# Designing a minibinder against a NucS domain protein

The surface this binder covers is an exposed strand edge and its neighbouring helices on a bacterial endonuclease NucS domain-containing protein. The 88-residue minibinder pairs one of its own strands with that edge. All structures and outcomes here are computed, not measured.

Target: MNKLESKIRDYLSDNLELIEKGLMLIKKEFPLENSHGAGGSIDILAKDKLGHYVVIEIKRSDQVARAALHELTKYTALLRSTKGIRRENIRTILLSTTWHELRVPFQEYCRVCEVPSEGFLMAVSEA

Starting binder: EFIVGRLYMTRDDDGNFYLYFVDSNGKVHYRDEFTKEEIEEEEEEEEEEEEEEEEDEEDLIEAIFRLVLKRLAEKSGGNYIILYRFFR

Predicted structure:
Amino acid sequence: MNKLESKIRDYLSDNLELIEKGLMLIKKEFPLENSHGAGGSIDILAKDKLGHYVVIEIKRSDQVARAALHELTKYTALLRSTKGIRRENIRTILLSTTWHELRVPFQEYCRVCEVPSEGFLMAVSEA
Amino acid sequence: EFIVGRLYMTRDDDGNFYLYFVDSNGKVHYRDEFTKEEIEEEEEEEEEEEEEEEEDEEDLIEAIFRLVLKRLAEKSGGNYIILYRFFR
């Protein structure tokens, strides 16, 4: 794991209200198991004021952007199957350093998926 | 030590952009304005690439975001994580 990536996740998890007022952290790197060994972890899992589960994913390269939509779909499905969370109680938020190649696929993902989704442009500046 | 904040942008009736970067405590760490003429100058440099078919509000926002990062790097030695809500 890149040390900077871990720091970004930690800083964001400590500042969730900048993403949305009332978000409460459930867990960073929330583990999801798959019976076929294709598990993973959600970068940040949070809960909003209405009790919805909010899946937050952080991407730092355009090459990973295509995989981000696959991960969102997978994590949503695993939350439903392993935790019994209803679809209407799940939301996703994607933070990415670039949206040029992700913009159109993400808009289509939002149109066809049954889970509300939001996107943030994120930048990291180091001195 | 990173300062995490959210970038807010507004546009007046004359096409000027007003920007401010605010942390979770409400402190403004960066404020800037881009005049209509400054925006037009930046667009002219980018028009050599792709202008009307590729230009929409999201492309403009990304260009302004890069300009903000450049100006922050010139004026500050700090570390920043900057968030902007792009899609709803």

Each candidate alters the current lead, initially the starting binder. Substituted residues always belong to the binder, and the residues they touch to the target.

## The paired strand and its flanks

What follows from tyrosine in place of Phe2, a loop residue against target Leu4, Tyr11, Val124 and Glu126, with leucine in place of Phe86, a strand residue against Trp99, Phe120 and Leu121?

Prediction: The pair is neutral, and the lead stays. Tyr2 gains a hydrogen bond to Glu126 but leaves Leu4, while Leu86 loses Phe120 and Leu121. Gains and losses may cancel.

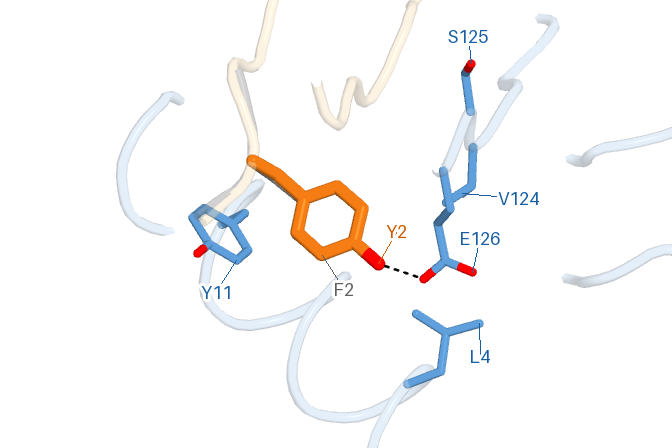
Tyrosine (orange) in place of Phe2 (gray), near target Tyr11 and Glu126 (blue). The close-ups each come from a single predicted structure, whose polar contacts are dashed; the text follows the consensus of the predictions, so the two can differ.

What about tryptophan in place of Phe87, nestled among target Trp99, Arg103, Phe106 and Gln107, with lysine in place of Arg88, which grazes Ser117 and Glu118?

Prediction: This candidate is about level with the lead and is not kept. Trp87 loses Trp99 and Arg103, and Lys88 finds no lasting partner, so the contacts leave the tie unexplained.

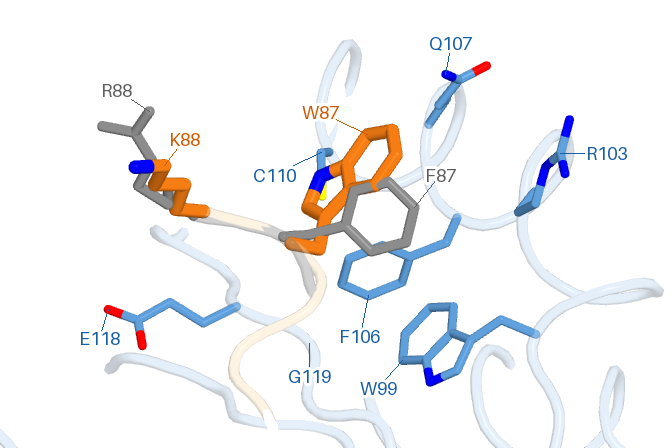
Tryptophan and lysine in place of Phe87 and Arg88, near target Phe106 and Glu118.

How does the strand take tryptophan in place of Ile81, which meets target Ile8, Tyr11 and Met122, with phenylalanine in place of Arg85, which rests on Phe120?

Prediction: The pair is strongly deleterious, and no reliable binding pose emerges. Tryptophan may overfill the isoleucine's space, though neither substitution is tested alone.

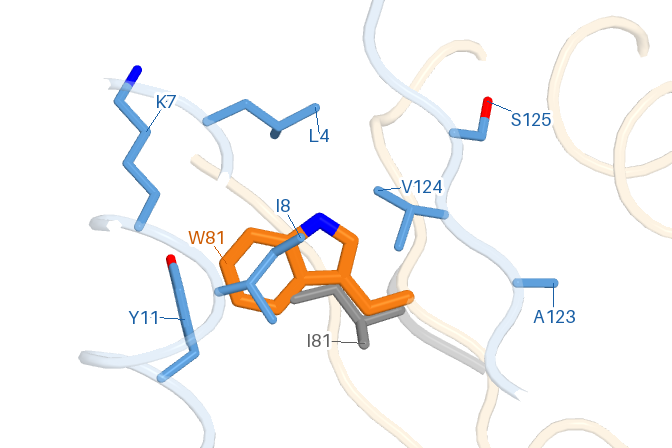
Tryptophan in place of Ile81, near target Ile8 and Tyr11.

What happens with arginine in place of Tyr80, which pairs with target Ser125, and proline in place of Leu83, which contacts Leu12, Leu95 and Met122?

Prediction: The candidate is far inferior by the score and cannot be placed confidently on the target. Proline lacks a backbone NH and may distort the middle of the strand; arginine could also contribute.

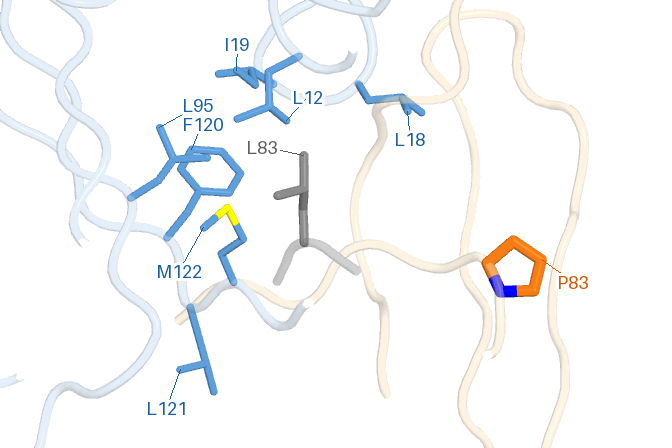
Proline in place of Leu83, overlaid on the lead's pose near target Leu12 and Met122.

What comes of leucine in place of Phe2, whose backbone bonds to target Tyr11, with methionine in place of Tyr80, which lies against Ser125?

Prediction: A much weaker binder is expected. Leu2 touches only Tyr11, without the hydrogen bond, and Met80 keeps only its backbone pairing. The rings probably cover this surface better.

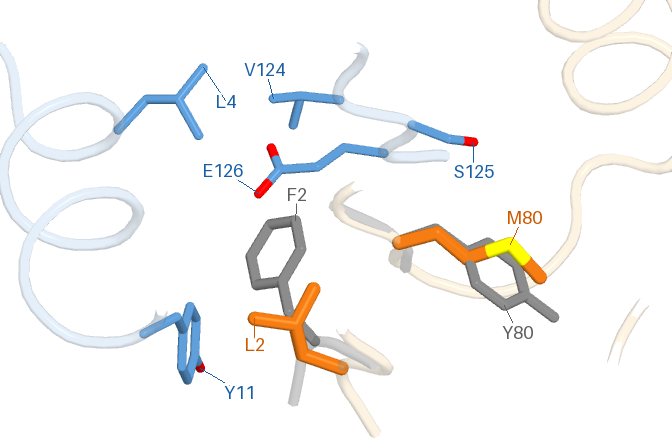
Leucine and methionine in place of Phe2 and Tyr80, near target Tyr11 and Ser125.

How does the strand take proline in place of Arg85, which rests on target Phe120?

Prediction: The substitution is beneficial, and this candidate becomes the current lead. Pro85 still meets Phe120, and binder Leu83 gains target Leu18, although some other contacts lapse. Position 85 makes no backbone hydrogen bond to the target, so proline may stiffen the strand without disturbing the pairing.

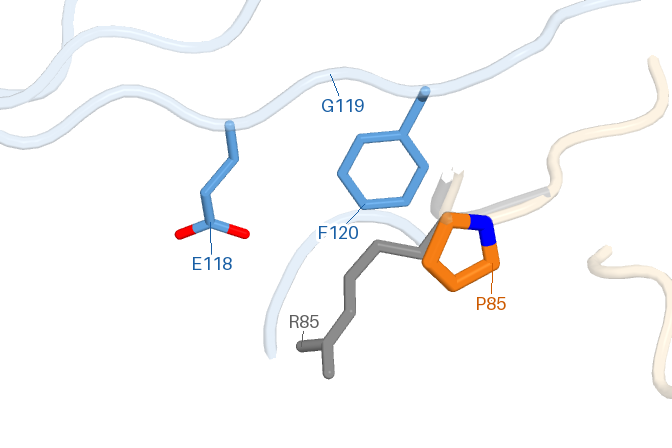
Proline in place of Arg85, near target Phe120.

## The supporting helix and loops

What about asparagine in place of loop residue Ser24, which bonds to target Asn15 and touches Glu17 and Leu18, with tyrosine in place of helical Leu69, which covers Ala123 and Ser125?

Prediction: The candidate is inferior by the score. Asn24 retains only Leu18, and Tyr69 only Ser125, suggesting that one or both larger side chains fit poorly.

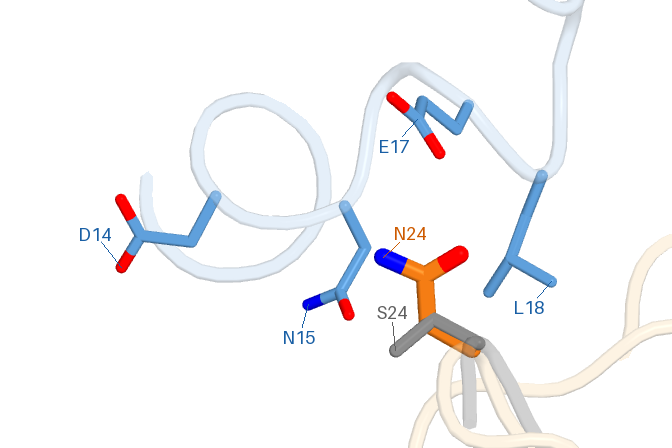
Asparagine in place of Ser24, near target Asn15, Glu17 and Leu18.

What follows from tryptophan in place of Leu69 and arginine in place of Tyr80, two residues that lean on target Ser125?

Prediction: Together they are strongly deleterious. Trp69 keeps Ala123 and Arg80 keeps its backbone bond, but neither side chain covers Ser125, a plausible cause.

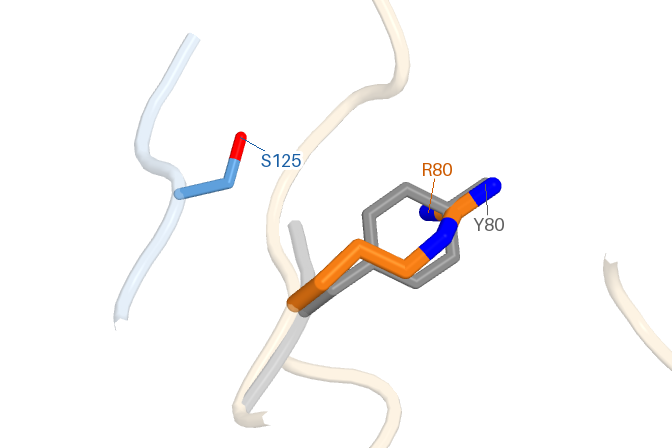
Arginine in place of Tyr80, near target Ser125.

What comes of tyrosine in place of Phe2, beside target Tyr11 and Glu126, with glutamine in place of Arg88, which brushes Ser117 and Glu118?

Prediction: A stronger binder is expected, and both substitutions join Pro85 in the current lead. Tyr2 gives up Leu4 and Val124 but hydrogen-bonds to Glu126, while Gln88 only grazes Ser117. The new bond may help, but it also forms in the earlier neutral pair, so neither substitution earns sole credit.

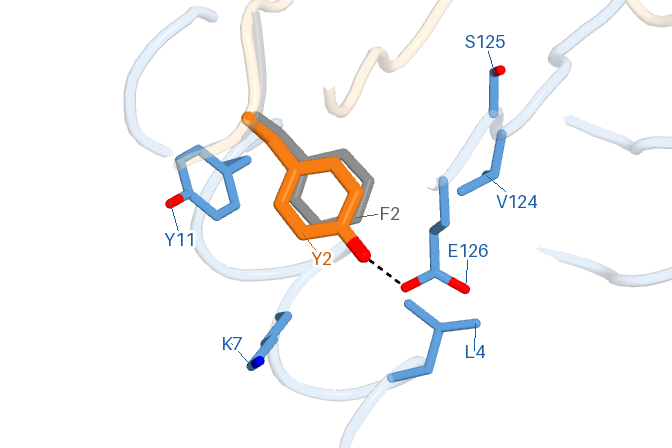
Tyrosine in place of Phe2, near target Tyr11 and Glu126.

What is the effect of serine in place of Glu1, which only skims target Tyr11?

Prediction: It is deleterious. Ser1 skims Tyr11 too, so local contacts offer no explanation. Farther away, binder Arg6 and Glu62 lose hydrogen bonds to target Ile19 and Trp99.

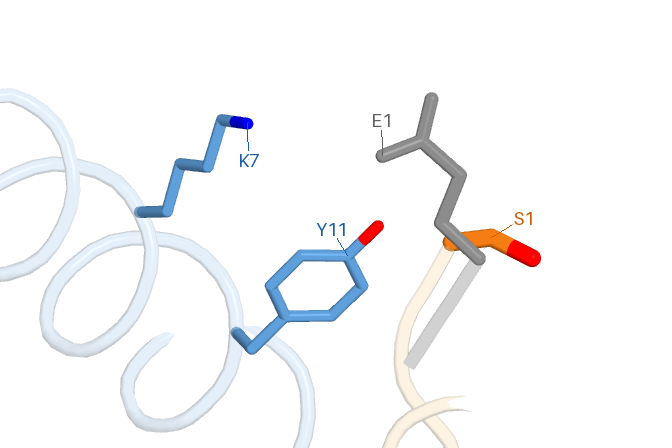
Serine in place of Glu1, near target Lys7 and Tyr11.

## The two ends of the strand

What happens with aspartate in place of Asn79, which hydrogen-bonds to the backbone of target Ala127?

Prediction: The candidate is far inferior by the score. That bond disappears, as does binder Tyr2's bond to target Glu126. Aspartate's side chain cannot donate a hydrogen bond, and the target's acidic end may repel it.

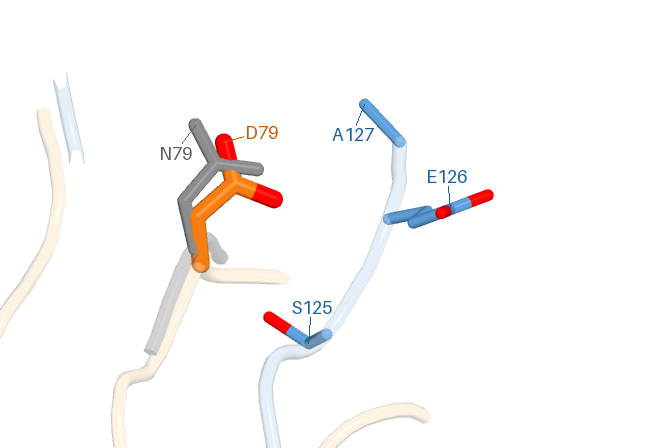
Aspartate in place of Asn79, near target Glu126 and Ala127.

What about tryptophan alone in place of Phe87, among target Trp99, Arg103, Phe106 and Gln107?

Prediction: A weaker binder is expected. Trp87 keeps its backbone bond to Gly119 but loses Trp99. The larger ring may fit less well, although the earlier tie alongside Lys88 suggests the cost depends on context.

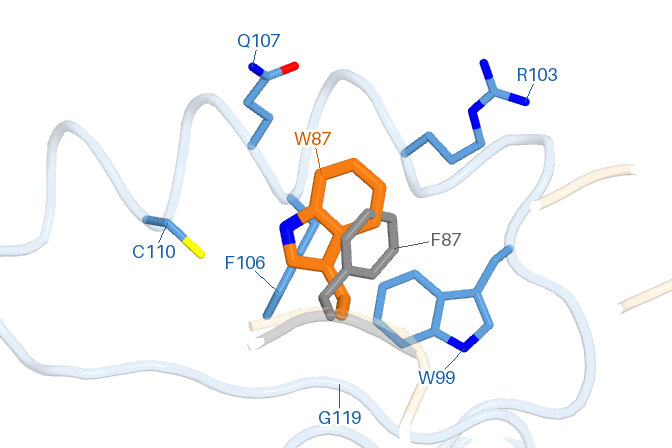
Tryptophan in place of Phe87, near target Trp99 and Phe106.

## Around target Arg103 and Trp99

How does a binder loop take aspartate in place of Glu54, which has no regular partner, with isoleucine in place of Asp56, which forms a salt bridge with target Arg103?

Prediction: The pair is deleterious. Neither new residue holds the target. Losing the bridge is the likely cost, even though binder Glu58 forms another.

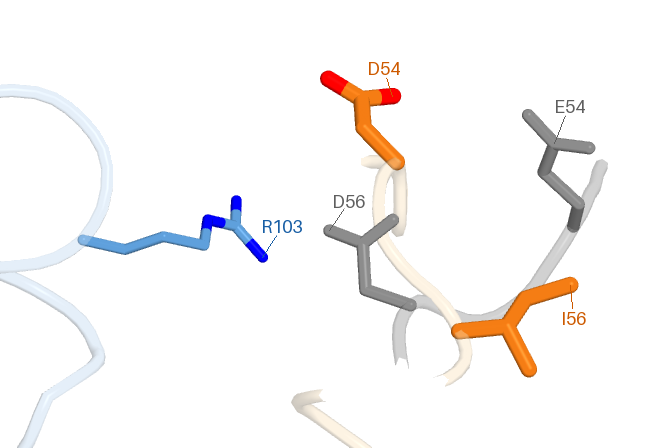
Aspartate and isoleucine in place of Glu54 and Asp56, near target Arg103.

How does the helix take asparagine in place of Asp59, also bridged to target Arg103, with lysine in place of Leu69, over Ala123 and Ser125?

Prediction: By the score, this candidate is inferior. Binder positions 56 and 59 both lose their bridges while Glu58 gains one, and Lys69 loses Ser125. Reduced charge pairing or poorer packing could be responsible.

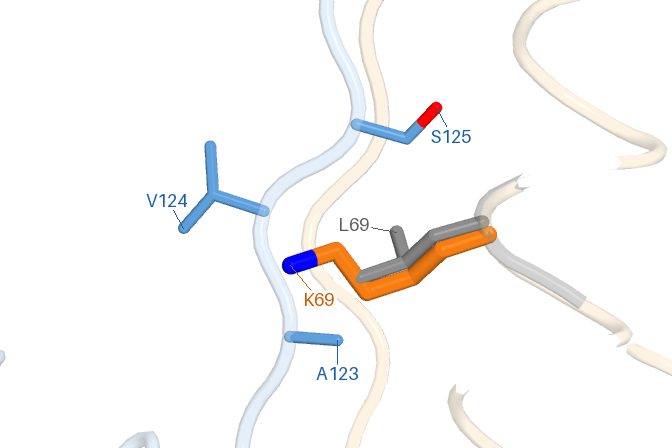
Lysine in place of Leu69, near target Ala123 and Ser125.

What follows from serine in place of Glu1, at the fringe of target Tyr11, with leucine in place of Phe86, against Trp99, Phe120 and Leu121?

Prediction: Binding is expected to weaken. Both positions keep their partners, but binder Asp59 and Glu62 lose bridges to target Arg103 as Glu58 gains one. Ser1 is deleterious alone, so leucine's share is unclear.

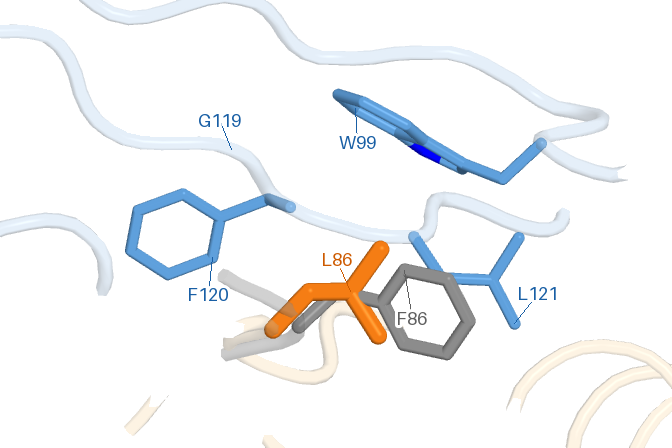
Leucine in place of Phe86, near target Trp99, Phe120 and Leu121.

## Around target Ser125 and Glu126

What is the effect of arginine in place of Tyr2, which touches and hydrogen-bonds to target Tyr11 and Glu126?

Prediction: It is strongly deleterious. Arg2 touches Tyr11 and bonds to the backbone of Ser125, but loses both original bonds and forms no salt bridge with Glu126. The site appears to prefer an aromatic ring.

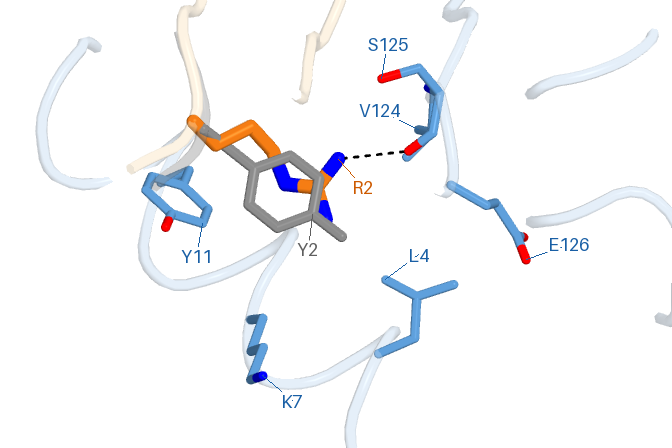
Arginine in place of Tyr2, near target Tyr11, Ser125 and Glu126.

What comes of glutamate in place of Ala73, a helix residue without a regular partner, with isoleucine in place of Asn79, bonded to target Ala127?

Prediction: A much weaker binder is expected. Glu73 bonds to Ser125 and Ile79 rests against it, but the bonds to Ala127 and from binder Tyr2 to Glu126 vanish, probably outweighing those gains.

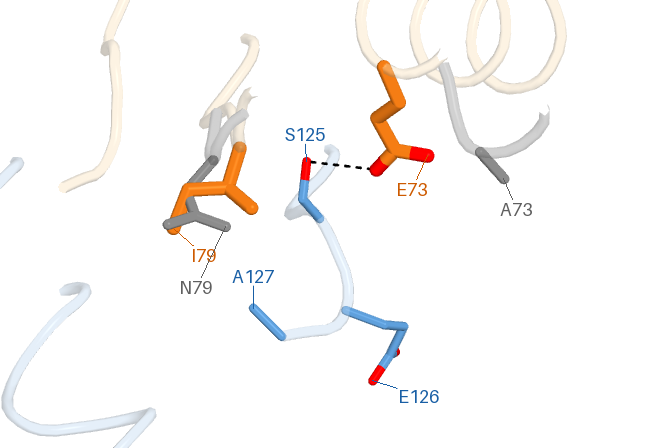
Glutamate and isoleucine in place of Ala73 and Asn79, near target Ser125 and Ala127.

What about leucine, similar in size, in place of Asn79, the partner of target Ala127?

Prediction: This candidate is far inferior by the score. Leu79 touches Ser125, but the bonds to Ala127 and Glu126 are again lost. Asparagine's amide, more than its size, seems to matter.

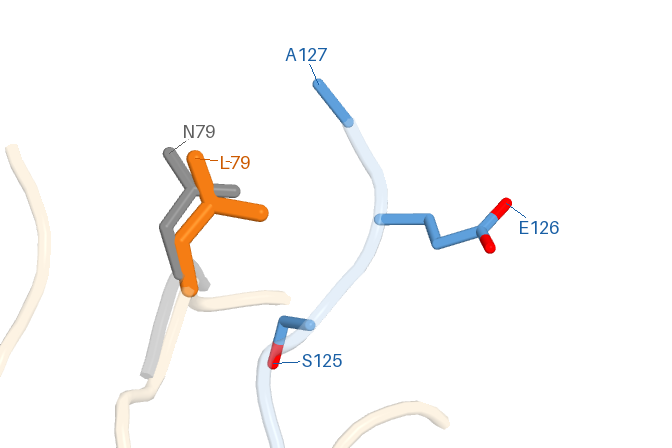
Leucine in place of Asn79, near target Ser125 and Ala127.

## The whole interface

The best design carries Tyr2, Pro85 and Gln88. It is superior to the start by the score, and its interface is confidently predicted.

Best design: EYIVGRLYMTRDDDGNFYLYFVDSNGKVHYRDEFTKEEIEEEEEEEEEEEEEEEEDEEDLIEAIFRLVLKRLAEKSGGNYIILYPFFQ

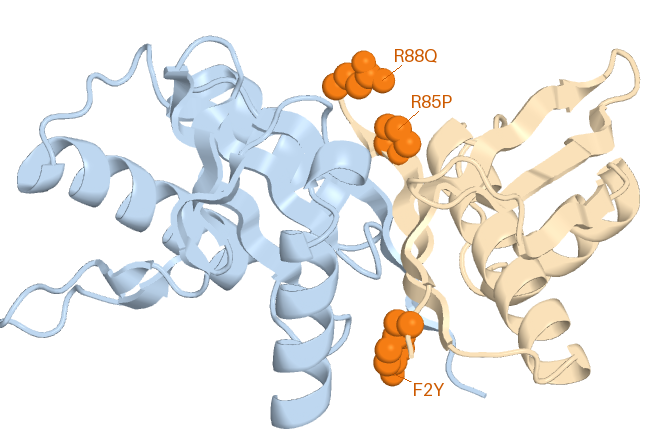
The complex, with the target pale blue, the binder pale orange and the substituted side chains as orange spheres.

The predictions favor a binder strand paired with target Gly119 through Ser125, carrying hydrophobic Ile81, Leu83 and Phe87, with proline at 85. At one end they favor Asn79's amide for target Ala127 and an aromatic residue at binder position 2. At the other, they favor acidic side chains around target Arg103. Binder Ser24, Leu69 and Tyr80 look worth keeping, though they are only changed in pairs.

The clearest things to avoid are replacing Asn79 and removing the ring at position 2. Paired substitutions also caution against extra bulk at 81 and proline at 83.